Biochemist: The target is small ribosomal subunit protein uS8 from endosymbiont GvMRE of Glomus versiforme: MLTDPIADMFTCLRNANLRQKRAVSFPYSRFKLDICKKLEENNYLTEHWADENKRVIKVKIKYFNKDSLLHEVKRVSKPSQQIYLSLSQVKKKCLGRRTYLISTSQGLLTHHEALAKKIGGELIGFIS

The starting minibinder is: PSEENKKAIEELEKVYEILFRAYKRVVRIADENPGLDPAKVYMTLHILRRKLYFVNKMIKELE

Co-folded model of the target and the binder:
């Protein structure tokens, strides 16, 4: 049986946004922490931290008039079917206002960063 | 936080809200005008997100 902890994380974030929850937690992993770092740097989250004793990550989302910057959070690559994009495919497919998260040999990058470094990778998902 | 810091935080929250509303307005403009250059749309939104990030950091410094 294949599990998808990243899809679970994205579902937690999506559900929190629908309910306008200011604080959310989910089980810890290093890769999830890397994702949170990118989300905070791009202000989709206002804070994140790991509670190492309880092995959870906690995040904060800021709302104005029931609205946040987290409108859409979608998992793309899955353990059962991994989706890799070449640089050329990043240029053609990662368009518009979405922020795409790409796991590369140089770490987890946004598509904007991946284009600047001229590399492709695994398309983890996107936020808008 | 001091009374001076509380007042500064209040003003930074107003700046945050202005930038947040500007961000959402650009999203609406982009959705309504698909002829806009998607790279410029992304960069405009990215820059606004970075400004929001730094305003939030200033607020945290005063708390």
């Amino acid at each position: 049986m294949l599990t998808d902890p990243i899809a679970d994380m994205f579902t937690c974030l999506r559900n929190a946004n629908l309910r306008q929850k200011r604080a959310v937690s989910f089980p810890y992993s290093r890769f999830k922490l890397d994702i949170c770092k990118k989300l905070e740097e791009n202000n989709y989250l206002t804070e994140h931290w790991a509670d190492e004793n309880k092995r959870v990550i906690k995040v904060k989302i800021k709302y104005f008039n029931k609205d946040s910057l987290l409108h859409e959070v979608k998992r793309v690559s899955k353990p059962s079917q991994q989706i890799y994009l070449s640089l050329s495919q990043v240029k053609k497919k990662c368009l518009g206002r979405r922020t795409y998260l790409i796991s590369t040999s140089q770490g987890l990058l946004t598509h904007h960063e991946a284009l600047a470094k001229k590399i492709g990778g695994e398309l983890i998902g996107f936020i808008s | 936080p001091s009374e001076e810091n509380k007042k500064a935080i209040e003003e930074l929250e107003k700046v945050y809200e202005i930038l947040f509303r500007a961000y959402k307005r650009v999203v609406r403009i982009a959705d309504e005008n698909p002829g806009l250059d998607p790279a410029k749309v992304y960069m405009t939104l990215h820059i606004l997100r970075r400004k929001l990030y730094f305003v939030n950091k200033m607020i945290k410094e005063l708390e």

Structural biologist: Every structure and binding effect here is computed, not measured.

Biochemist: Would the binder bind better or worse after E13N?

Structural biologist: Neither, it is predicted to be similar. On the binder's first helix, a salt bridge to target K62 becomes a hydrogen bond, so a neutral polar partner apparently suffices. The starting design remains the incumbent, on which new mutants are built.

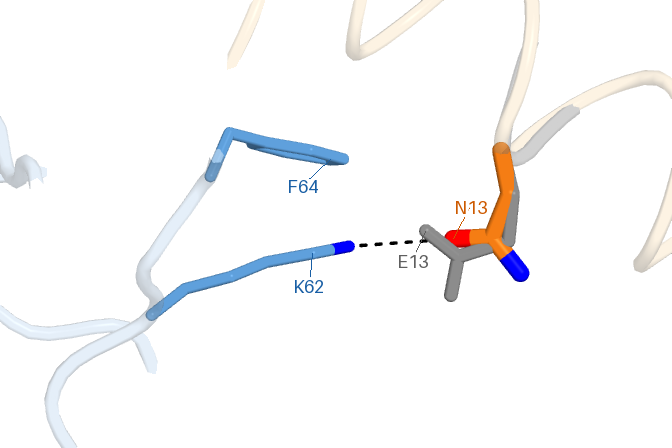
E13N beside target K62 and F64, with the old side chain gray, the new one orange and target residues blue. These views use one predicted model apiece and draw its polar contacts as dashes; the discussion ignores those that don't recur across predictions.

Biochemist: Suppose A30V is introduced. What happens to binding?

Structural biologist: It is predicted to improve. This first-helix alanine has no lasting contact, whereas valine grazes target R97. On the second helix, binder P38 now meets target L95, and binder V41 meets target G96 and R97. The extra bulk may help seat both helices against that loop. A30V joins the incumbent.

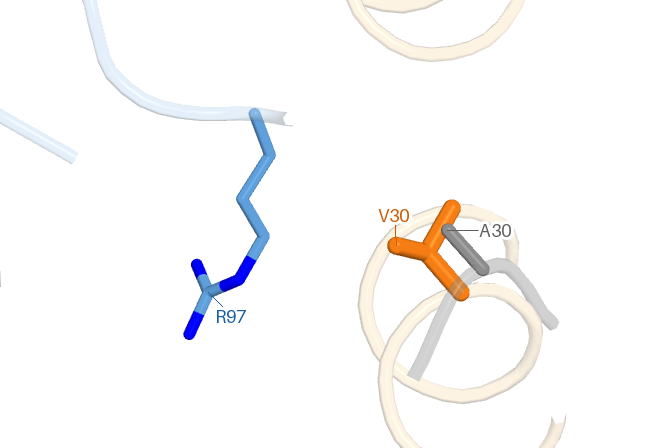
A30V beside target R97.

Biochemist: Tell me whether H46Y affects binding.

Structural biologist: It doesn't appear to in the predictions. This second-helix position trades a hydrogen bond to target N42 for packing against target H112. Binder R49 picks up hydrogen bonds to target N42, perhaps compensating. The incumbent stays.

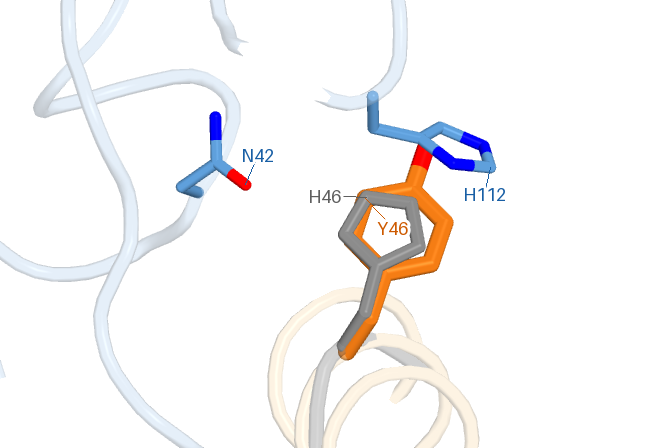
H46Y with target N42 and H112.

Biochemist: How does binding shift, if at all, with Y16R+K57I?

Structural biologist: Predicted binding falls sharply, so neither mutation is kept. In the incumbent, Y16 on the first helix hydrogen-bonds to target N43 and rests against K62 and F64, while binder K57 on the second pairs with target E40. The mutant cannot be placed reliably, so its contacts are unknown, and either mutation could be responsible.

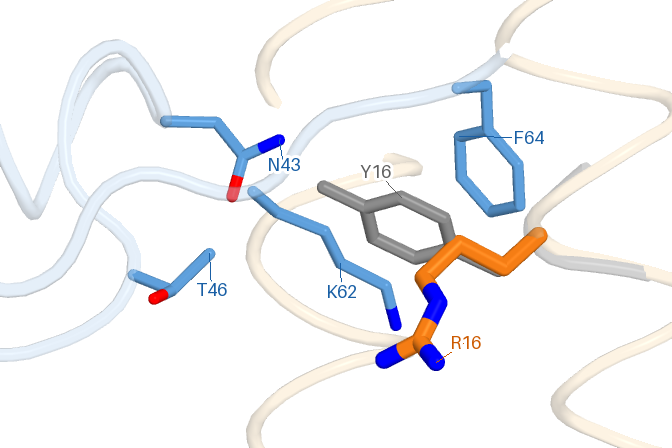
Y16R overlaid on the incumbent's pose, with target N43, T46, K62 and F64.

Biochemist: Is binding better or worse after F20W+P38Q?

Structural biologist: Far worse, by prediction. On the first helix, tryptophan keeps phenylalanine's contacts with target F64, D67, S68 and L69. Glutamine gives up proline's contact with target L95, and binder V27 and V41 lose their hold on that loop, although binder Y42 gains contacts there. The loop may sit less snugly, but I can't separate the two mutations. Both are dropped.

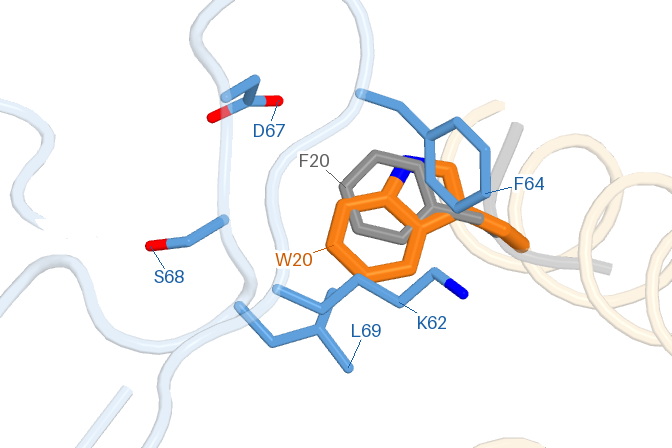
F20W among target F64, D67, S68 and L69.

Biochemist: What would happen with E17K?

Structural biologist: Little change is expected. Glutamate and lysine both lie against target F64 from the first helix, suggesting that their methylene groups matter more than their charge. The incumbent keeps E17.

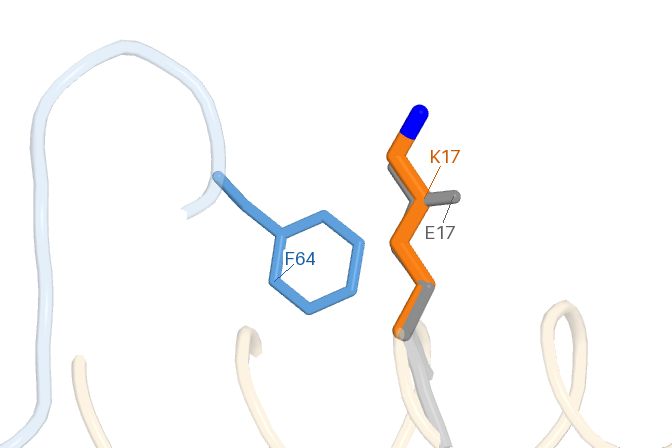
E17K beside target F64.

Biochemist: Does K24H affect binding?

Structural biologist: It seems to: modelled binding weakens greatly. The first-helix lysine forms a salt bridge with target D67 and a hydrogen bond to the backbone of target S68. Histidine keeps the hydrogen bond and touches D67, but is mostly uncharged, and the missing salt bridge plausibly contributes. K24 stays.

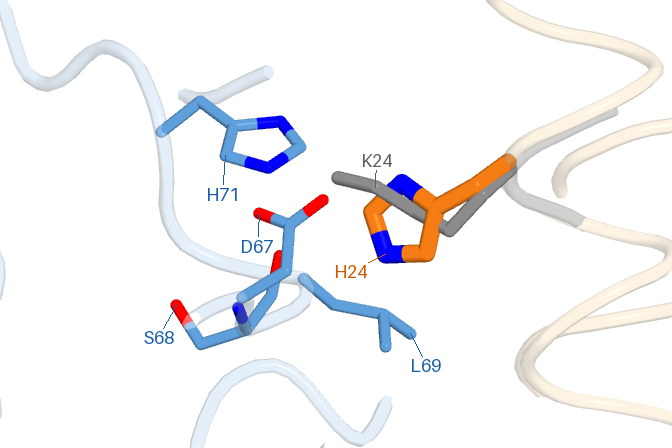
K24H with target D67, S68, L69 and H71.

Biochemist: Which way, if any, does binding shift with F20Y+Y42F?

Structural biologist: Downward, in the predictions. Binder Y20 retains most of phenylalanine's packing and adds hydrogen bonds to the target backbone at D67 and S68. On the second helix, F42 still meets target H111 and H112 but loses R98. That loss, or the cost of burying a hydroxyl at position 20, might outweigh the new bonds. Neither mutation carries forward.

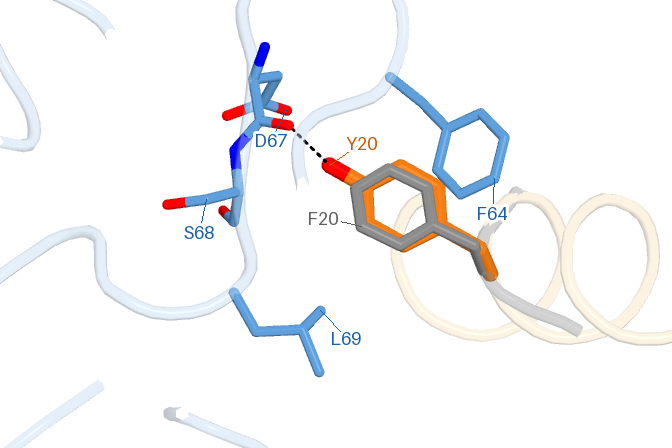
F20Y among target F64, D67, S68 and L69.

Biochemist: Would the binder bind better or worse after E17R?

Structural biologist: Neither, the prediction is much the same. Arginine leans on target F64 as glutamate does, again consistent with a long side chain of either charge. The incumbent is unchanged.

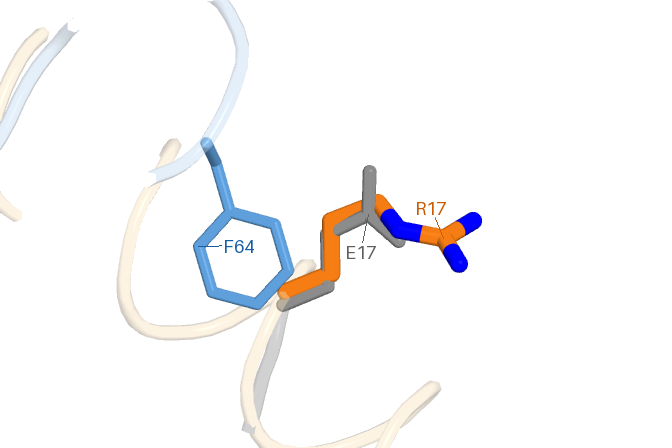
E17R beside target F64.

Biochemist: Suppose the mutation is E17D. What happens then?

Structural biologist: Binding is expected to weaken greatly. Aspartate preserves the charge and still touches target F64, but neighboring binder Y16 loses its contact with that ring. Since glutamate, lysine and arginine all serve, I infer that the shorter chain disturbs the local packing. E17 stays.

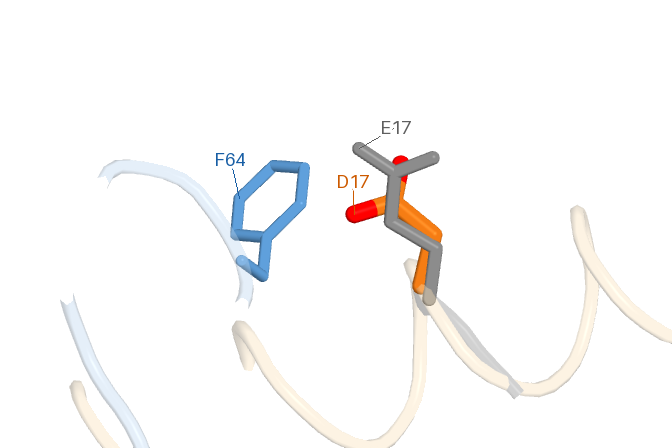
E17D beside target F64.

Biochemist: Tell me whether R49Y changes binding.

Structural biologist: It seems to: predicted binding is far weaker. From the second helix, R49 lies against target N42 and Y44 and hydrogen-bonds to Y44 and T99. A rigid, neutral ring probably cannot reproduce that network, though the mutant's placement is too uncertain to show what it does instead. The incumbent stands.

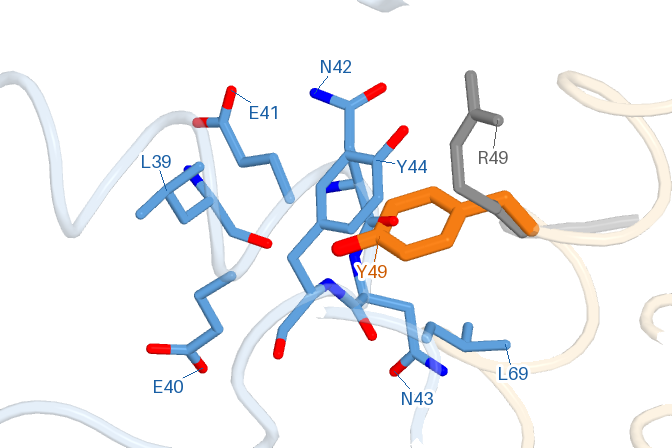
R49Y overlaid on the incumbent's pose, with target residues including N42, N43, Y44 and L69.

Biochemist: How does binding shift, if at all, with V27D?

Structural biologist: The computed shift is downward. First-helix valine rests against target R97, and aspartate makes a salt bridge with it. However, binder P38 and V41 lose their contacts along target L95 to R97, while binder Y42 gains some there and binder R49 reaches target L69. An ion pair may not repay the rearranged packing. V27 stays.

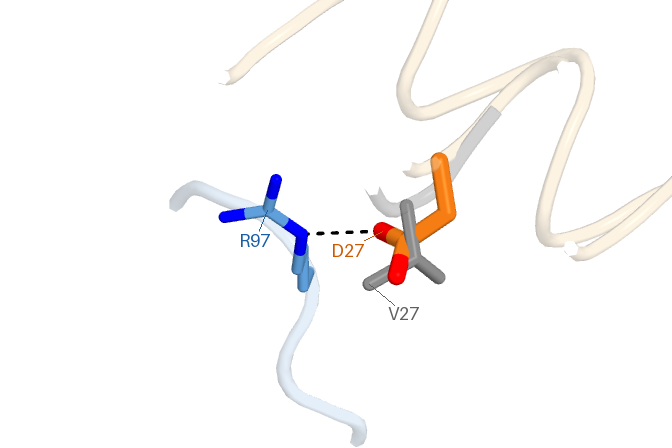
V27D beside target R97.

Biochemist: Better or worse after K24D?

Structural biologist: Worse, according to the predictions. The salt bridge and backbone hydrogen bond both go, and a negative charge now sits near target D67. Like K24H, this suggests a preference for positive charge, though the contacts don't explain why histidine fares worse than aspartate. The incumbent keeps lysine.

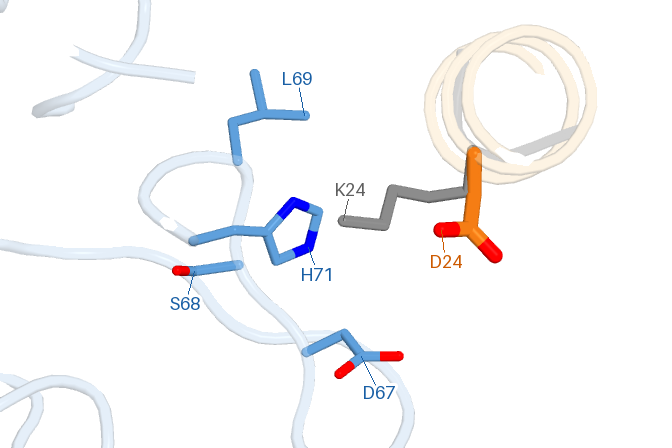
K24D with target D67, S68, L69 and H71.

Biochemist: What would Y16L+P38G do to binding?

Structural biologist: A large drop is predicted. Leucine still meets target K62 and F64 but lacks tyrosine's hydrogen bond to N43. Glycine only brushes target G96, where proline rests on L95, and binder V41 loses target G96 and R97. The missing hydroxyl, a more flexible backbone or both could be the cause. Neither mutation is kept.

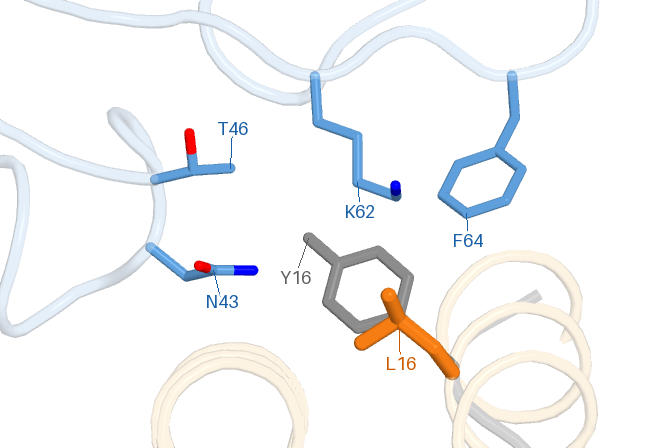
Y16L with target N43, T46, K62 and F64.

Biochemist: Does Y42N+L52M affect binding?

Structural biologist: It seems to: modelled binding improves. Tyrosine at binder position 42 lies against target R98, H111 and H112. The smaller asparagine nestles against target L95 and G96, hydrogen-bonding to the backbone of G96 and R98 and to both histidines. The binder's own backbone also bonds to target G96 at positions 38 and 42.

Farther along the second helix, methionine keeps leucine's contact with target N43 and also reaches L69. Binder Y16 and V30 gain some packing, while V41, M43 and Y53 lose some. The hydrogen-bond network is an attractive explanation, but neither mutation appears alone, so the credit belongs to the pair. Both join A30V in the incumbent.

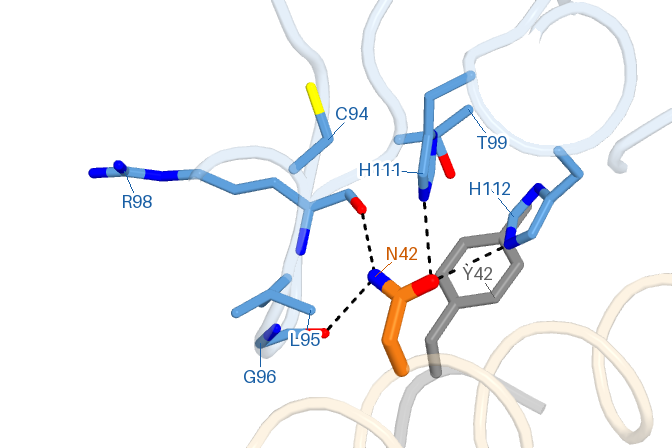
Y42N among target L95, G96, R98, H111 and H112.

Biochemist: How does binding shift, if at all, with K24A+R49K?

Structural biologist: Steeply downward, by prediction. Alanine loses lysine's contacts with target D67 and S68. Binder K49 preserves the hydrogen bonds to target Y44 and T99 but no longer touches target N42. The other K24 mutants make alanine a likely contributor, without clearing R49K. The incumbent holds.

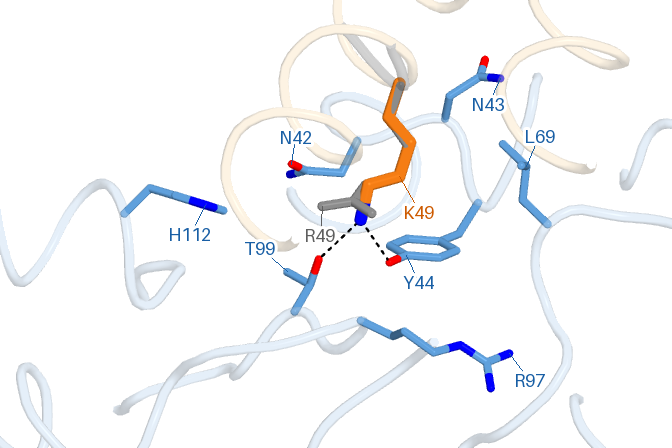
R49K with target residues including N42, Y44 and T99.

Biochemist: Which design is best overall?

Structural biologist: A30V+Y42N+L52M, which has a confidently modelled interface and is predicted to bind far better than the start: PSEENKKAIEELEKVYEILFRAYKRVVRIVDENPGLDPAKVNMTLHILRRKMYFVNKMIKELE

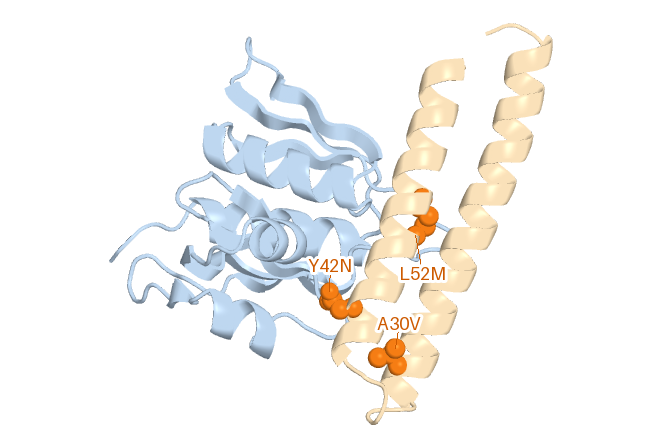
The final complex, with the target pale blue, the binder pale orange and the side chains from A30V+Y42N+L52M as orange spheres.

Biochemist: What does this target want from a binder?

Structural biologist: On the binder's first helix, the predictions favor aromatic Y16 and F20 around target F64, a long side chain of either charge at 17, and lysine at 24 facing target D67. Valines at binder positions 27 and 30 suit target R97.

On the second helix, they favor keeping P38 against target L95 and R49 against target Y44 and T99. They also favor pairing a compact hydrogen-bonding asparagine at 42, beside target G96, with a flexible, hydrophobic methionine at 52, reaching target L69. Binder positions 13 and 46 allow some latitude.

They argue against shortening position 17, removing the positive charge at 24, putting aspartate at 27 or putting tyrosine at 49. Replacing Y16, F20 or P38 also looks risky, though that evidence comes only from double mutants. Finally, a new salt bridge or hydrogen bond does not ensure better predicted binding when existing packing is lost along with it.